Client: A lone phenylalanine sits among leucines and isoleucines on the helices of this site, with acidic residues nearby. The target is an acyl carrier protein from Amycolatopsis magusensis: MEKSTLADPREAEHLAEIADIVADLLSTTPERAAAAEDLLADFGIDSLVLIELFIRLERRYAVSISEDNITAVTSLRSVYEIVAERAGWLA

My starting nanobody, numbered sequentially rather than by an antibody scheme, is: QVQLQESGGGLVQAGGSLRLSCAASGNLFRIILTGWYRQAPGKERELVAGIFSNGITNYADSVKGRFTISRDNAKNTVYLQMNSLKPEDTAVYYCAVLRLLSGRFSDYNLYWGQGTQVTVSS

Here is the predicted structure of the unmutated complex.
Amino acid sequence: MEKSTLADPREAEHLAEIADIVADLLSTTPERAAAAEDLLADFGIDSLVLIELFIRLERRYAVSISEDNITAVTSLRSVYEIVAERAGWLA
Amino acid sequence: QVQLQESGGGLVQAGGSLRLSCAASGNLFRIILTGWYRQAPGKERELVAGIFSNGITNYADSVKGRFTISRDNAKNTVYLQMNSLKPEDTAVYYCAVLRLLSGRFSDYNLYWGQGTQVTVSS
């Protein structure tokens, strides 16, 4: 599909929701989660926390996340992009 | 079902090295994470090191630079190389495996080994 330039009309709302999920898992604020350049390094995320993140995202948005996306988790933006692709938000 | 066999524990002097092995058998389809956890008397079980199916690793801060997790896919075995051992590393070490049942992270089983004792004397 040649739709790489499509935008999510609810991007700000979706980013805020995902920031809340990430912040809860990392015992931090959504603001600090959104500012992190590398979530794994900045918060010392262990492998089970990362798995729990994907579980929560799958349940919250009714999507199926691929294990290949493990390498894609770097920032809040990258987490949003994983979900946006799977949920079809880029209309 | 997944069965896990740990080996390689024992008694070692501080500064020494040990290598733990975790051999997996049974239904190994969609194992996405293998990890080593440890539990010292009176303490909660804690993650030591994990390795994802794609090769990404992570470590507890207390072991970074001293421990290395690795995998031999041909033998379905994950290793923990433990160097520069300290008395604080004394614990029962457990291998754990997370397997996806349907390809969704929300549909998984977590399997544990029986544990192997590591004792580091001062």

Consultant: All structures and binding effects here are computed estimates, untested by experiment. Each mutant is compared with the template, meaning the best design so far.

Client: Assess whether changing the binder's Arg104 to Asn damages binding.

Consultant: It does; predicted binding suffers, and the template stays. This CDR3 arginine only grazes the target's Glu58, Val63 and Ser64, but its length and charge may suit that acidic edge. The mutant has no reliable pose to check this against.

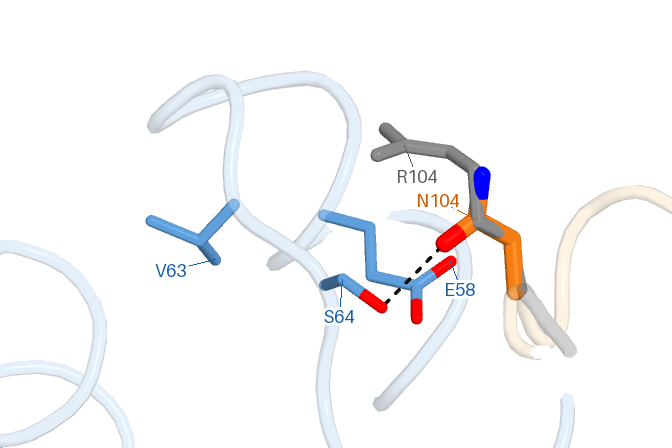
Arg104 to Asn near the target's Glu58, Val63 and Ser64, with the old side chain gray, the new one orange and target residues blue. Each close-up shows one of several predicted models, with close polar atoms joined by dashes; the description keeps to bonds found in a majority of the models.

Client: Would a mutant with Leu33 to Phe and Phe105 to Ile beat the template?

Consultant: Most likely, yes, and it becomes the template. In CDR1, Phe33 extends leucine's contact with the target's Ser47 to Leu48 and Ile51. In CDR3, Ile105 gives up the target's Ile51, Ser66 and Glu67 but keeps Phe54, Ile55, Ile65, Ile70 and the backbone hydrogen bond to Glu58. The binder's Asn54 and Asn58 also gain hydrogen bonds to the target's Thr71 and Ser47, respectively. Neither mutation can be credited alone.

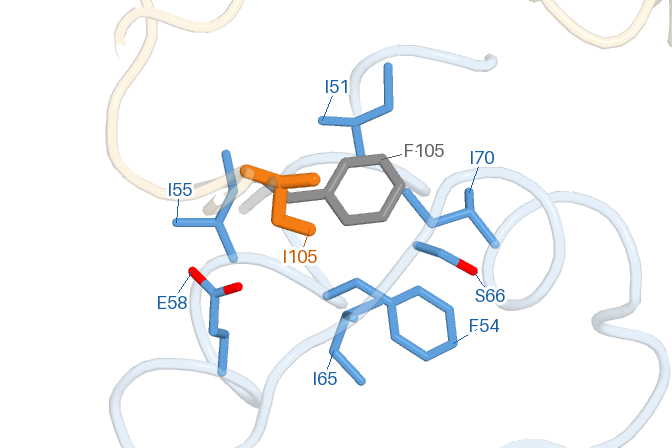
Phe105 to Ile among the target's Ile51, Phe54, Ile55, Glu58, Ile65 and Ile70.

Client: What do you expect Phe52 to Tyr to do to binding?

Consultant: Probably weaken it. This CDR2 ring rests against the target's Ser47, Ile51, Ile70 and Thr71. Tyrosine yields no dependable pose, perhaps because that largely nonpolar spot has no room for a hydroxyl.

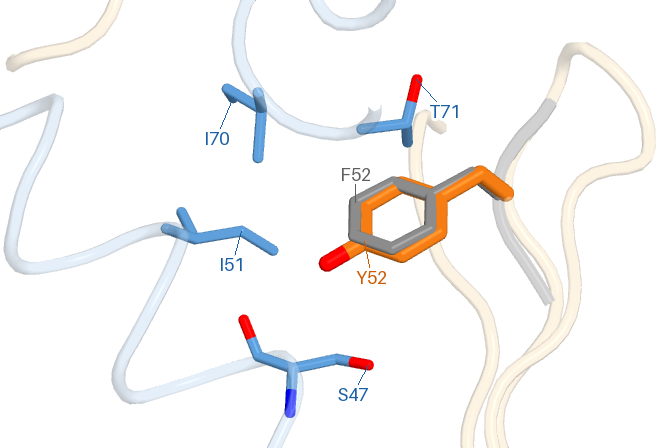
Phe52 to Tyr, overlaid on the earlier pose, beside the target's Ser47, Ile51, Ile70 and Thr71.

Client: Does Ser106 to Tyr harm binding?

Consultant: It does, by prediction. This CDR3 serine hydrogen-bonds to the target's Glu58 through its side chain, and to Glu58 and Arg59 through its backbone. Tyrosine trades these for contact with the target's Ile55, and the binder's Asn58 loses its bond to Ser47. A small polar residue seems to fit better.

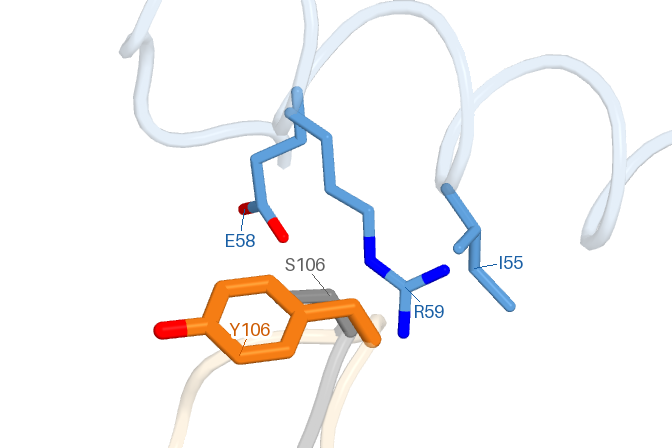
Ser106 to Tyr near the target's Ile55, Glu58 and Arg59.

Client: If built, would Asn58 to Gln with Leu98 to Phe outperform the template?

Consultant: Most likely, yes, so both carry forward. In CDR2, the longer Gln58 keeps the hydrogen bond to the target's Ser47, adds bonds to the backbone of Ile45 and Ser47, and touches Asp46. In CDR3, Phe98 spreads from the target's Ile51 onto Leu48 and Ile55. Either mutation, or both, could be responsible.

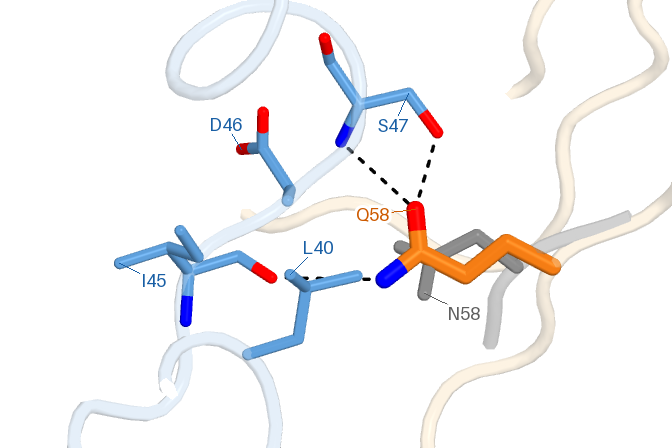
Asn58 to Gln beside the target's Leu40, Ile45, Asp46 and Ser47.

Client: What should Phe52 to Leu with Phe98 to Val do to binding?

Consultant: Probably weaken it greatly. Both rings cover the target's Ile51 and the surface around it, so shrinking them plausibly leaves gaps. No trustworthy pose emerges, and the blame cannot be divided.

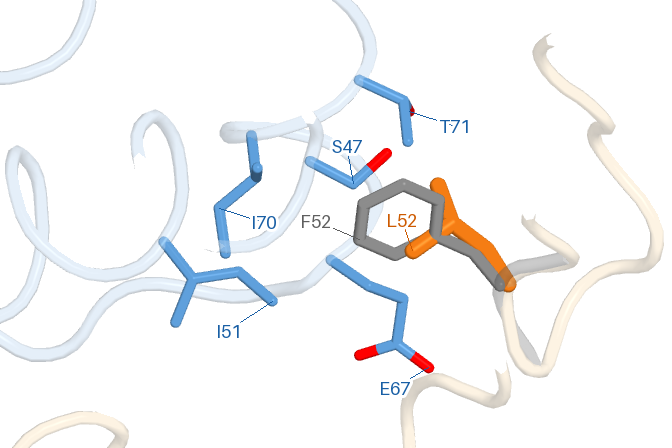
Phe52 to Leu, overlaid on the earlier pose, near the target's Ser47, Ile51, Glu67, Ile70 and Thr71.

Client: Assess whether Ile56 to Val impairs binding.

Consultant: It doesn't; modeled binding improves, and Val56 joins the template. This CDR2 position touches the target's Thr71 with either side chain, so the contacts don't explain the gain.

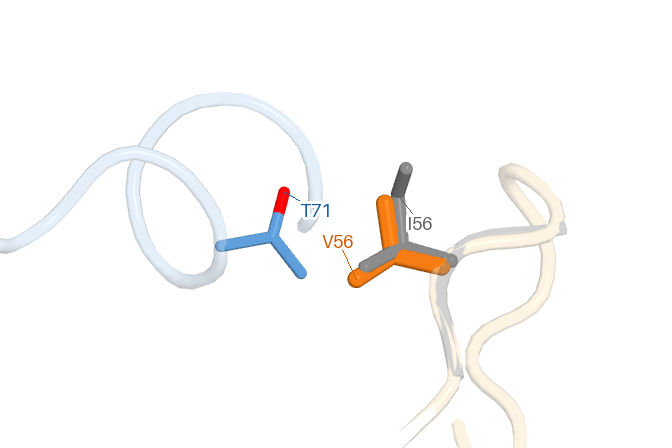
Ile56 to Val next to the target's Thr71.

Client: Would Phe52 to Ile beat that template?

Consultant: Probably not; it would fall far short. The model finds no convincing pose. Isoleucine is nonpolar too, which suggests that spanning the target's Ser47, Ile51, Ile70 and Thr71 takes a broad, flat ring.

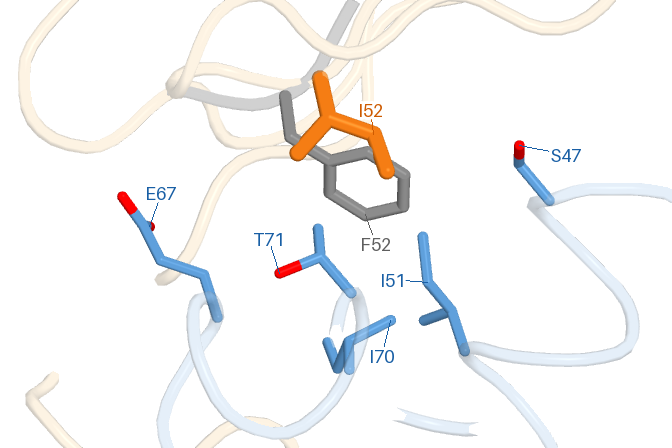
Phe52 to Ile near the target's Ser47, Ile51, Glu67, Ile70 and Thr71.

Client: What effect would you expect from Leu100 to Arg?

Consultant: Probably stronger binding, and the template takes it on. This CDR3 leucine has no lasting contact with the target, whereas arginine forms a salt bridge with its Glu67, the likely source of the gain. The binder's Ser106 also picks up the target's Ile55.

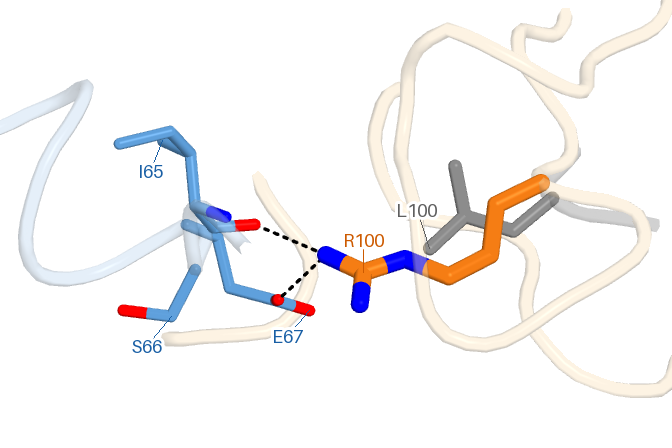
Leu100 to Arg beside the target's Ile65, Ser66 and Glu67.

Client: Does Phe52 to Val with Ile105 to Leu damage binding?

Consultant: It does; predicted binding suffers badly. Val52 keeps only the target's Thr71. Leu105 holds Glu58 and Ile65 and reaches Ile70, but leaves the target's Phe54 and Ile55. The binder's Arg104 and Ser106 lose contacts too. Losing the ring may be enough, so leucine's own effect is unknown.

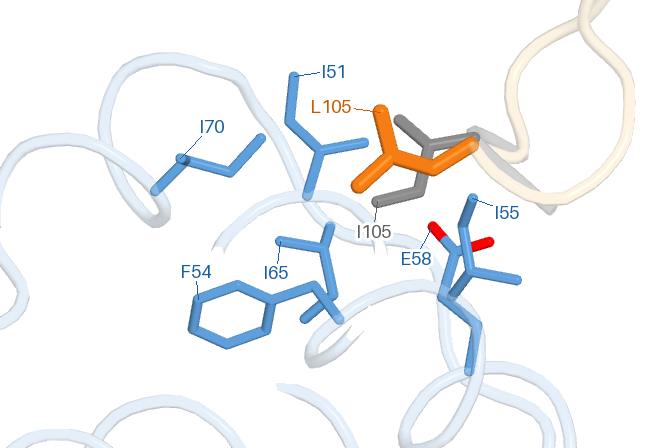
Ile105 to Leu among the target's Ile51, Phe54, Ile55, Glu58, Ile65 and Ile70.

Client: Assuming Arg100 to Leu and Ile105 to Phe were made together, would they beat the template?

Consultant: Probably not; they would fall well behind. Leu100 drops the salt bridge to the target's Glu67. Phe105 reaches the target's Ser66, Glu67 and Ile70 but loses Phe54, while the binder's Arg104 and Ser106 again shed contacts. Both reversions may contribute.

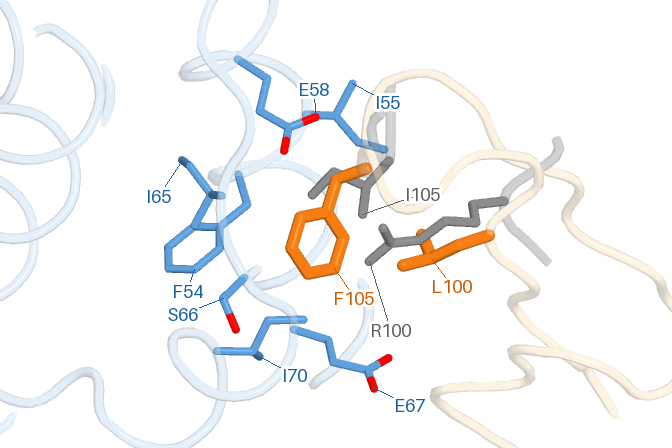
Ile105 to Phe and Arg100 to Leu, with the target's Phe54, Ile55, Glu58, Ile65, Glu67 and Ile70.

Client: What would changing the binder's Asn54 to Gln do?

Consultant: Probably weaken binding sharply. Either amide at this CDR2 position lies against the target's Glu67 and hydrogen-bonds to Asp68 and Thr71. The contacts don't account for the drop, though the extra length might strain the fit.

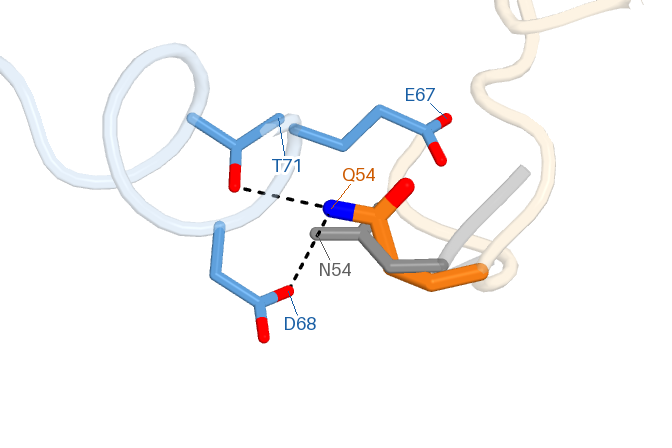
The binder's Asn54 to Gln beside the target's Glu67, Asp68 and Thr71.

Client: Assess whether Arg100 to Tyr hurts binding.

Consultant: It does; computed binding falls steeply. The salt bridge to the target's Glu67 disappears and tyrosine, like leucine, finds no stable partner. Charge with reach appears to matter here more than bulk.

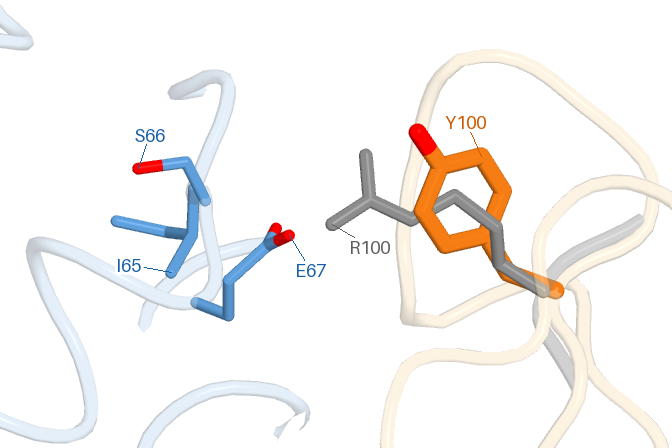
Arg100 to Tyr near the target's Ile65, Ser66 and Glu67.

Client: Would Gly103 to Asp outdo the template?

Consultant: Probably not; they'd be about even, so glycine stays. Its CDR3 backbone hydrogen-bonds to the target's Ser64, while aspartate merely brushes Glu58, Ser64 and Ile65. That bond seems dispensable.

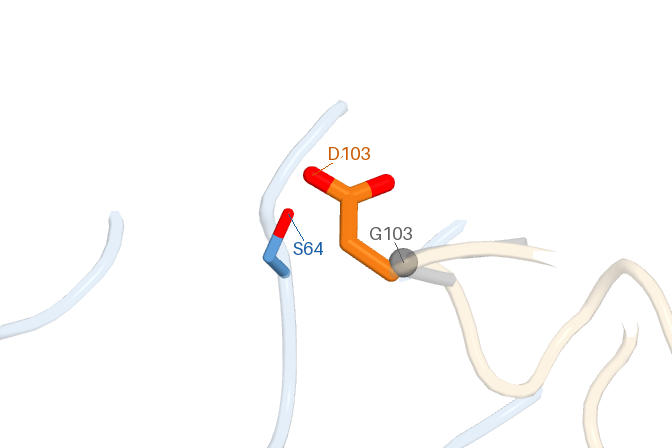
Gly103 to Asp next to the target's Ser64.

Client: What do you expect from the binder's Asn54 to Ser with Gln58 to His?

Consultant: Probably weaker binding. Ser54 loses the hydrogen bonds to the target's Asp68 and Thr71, only skimming Asp68. His58 still bonds to the target's Ser47 but loses Asp46 and the bonds to the target's backbone. Either thinned network could explain it.

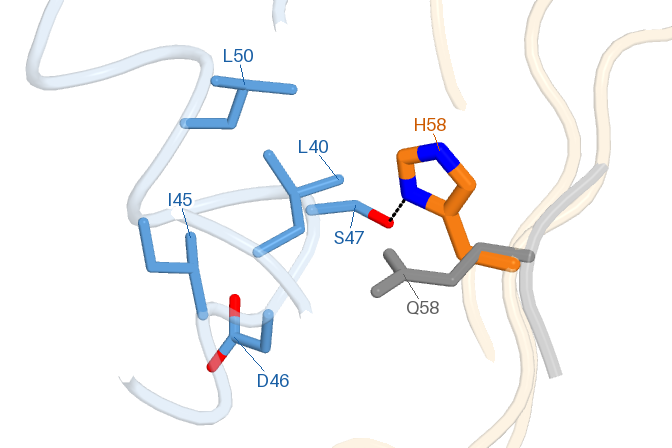
Gln58 to His near the target's Leu40, Ile45, Asp46, Ser47 and Leu50.

Client: Does Phe52 to Leu with Tyr108 to Phe damage binding?

Consultant: It does, severely, in the predictions. Leu52 retains only the target's Thr71, while Phe108 in CDR3 touches Ile55 just as tyrosine does. The binder's Ile105 trades the target's Ile65 for Ile51, Arg104 leaves Glu58, and Trp112 leaves Leu48. Leu52 is the likelier cause, though it is not isolated.

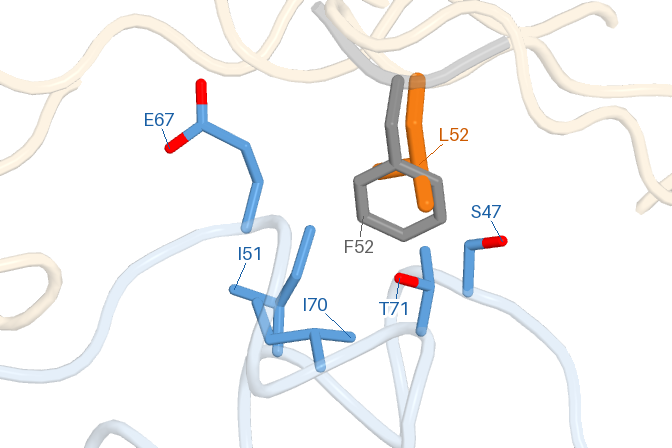
Phe52 to Leu beside the target's Ser47, Ile51, Glu67, Ile70 and Thr71.

Client: Which design comes out best?

Consultant: The template carrying Phe33, Val56, Gln58, Phe98, Arg100 and Ile105. It has a confidently modeled interface and is predicted to bind far better than the start: QVQLQESGGGLVQAGGSLRLSCAASGNLFRIIFTGWYRQAPGKERELVAGIFSNGVTQYADSVKGRFTISRDNAKNTVYLQMNSLKPEDTAVYYCAVFRRLSGRISDYNLYWGQGTQVTVSS

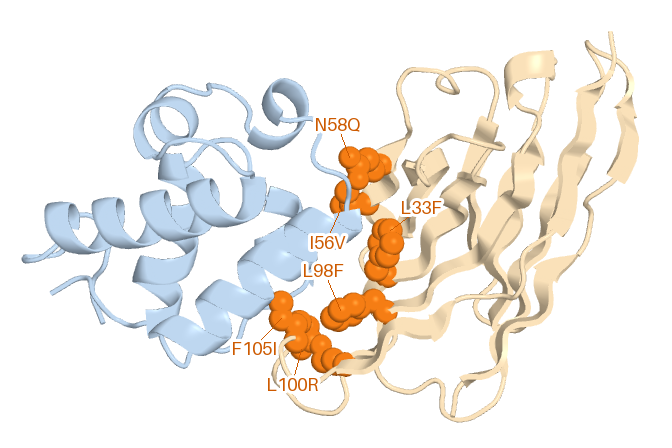
The final complex, with the target pale blue, the binder pale orange and side chains that differ from the start as orange spheres.

Client: What does this target want from a binder?

Consultant: The predictions favor broad nonpolar cover over the target's Leu48, Ile51, Phe54, Ile55, Ile65 and Ile70. The binder's Phe52 is central, since every mutant replacing it does worse. Phe33, Phe98 and Ile105 complete the cover, though each arrives alongside another mutation, and valine is preferred to isoleucine at 56.

Around that core, they favor polar side chains of the right length: Arg100 for the target's Glu67, Asn54 for its Asp68 and Thr71, Gln58 for its Ile45 to Ser47 stretch, and Arg104 and Ser106 near its Glu58. They argue against shrinking the ring at binder position 52 or adding a hydroxyl to it, lengthening 54, removing the charge at 100 or 104, and putting a bulky ring at 106.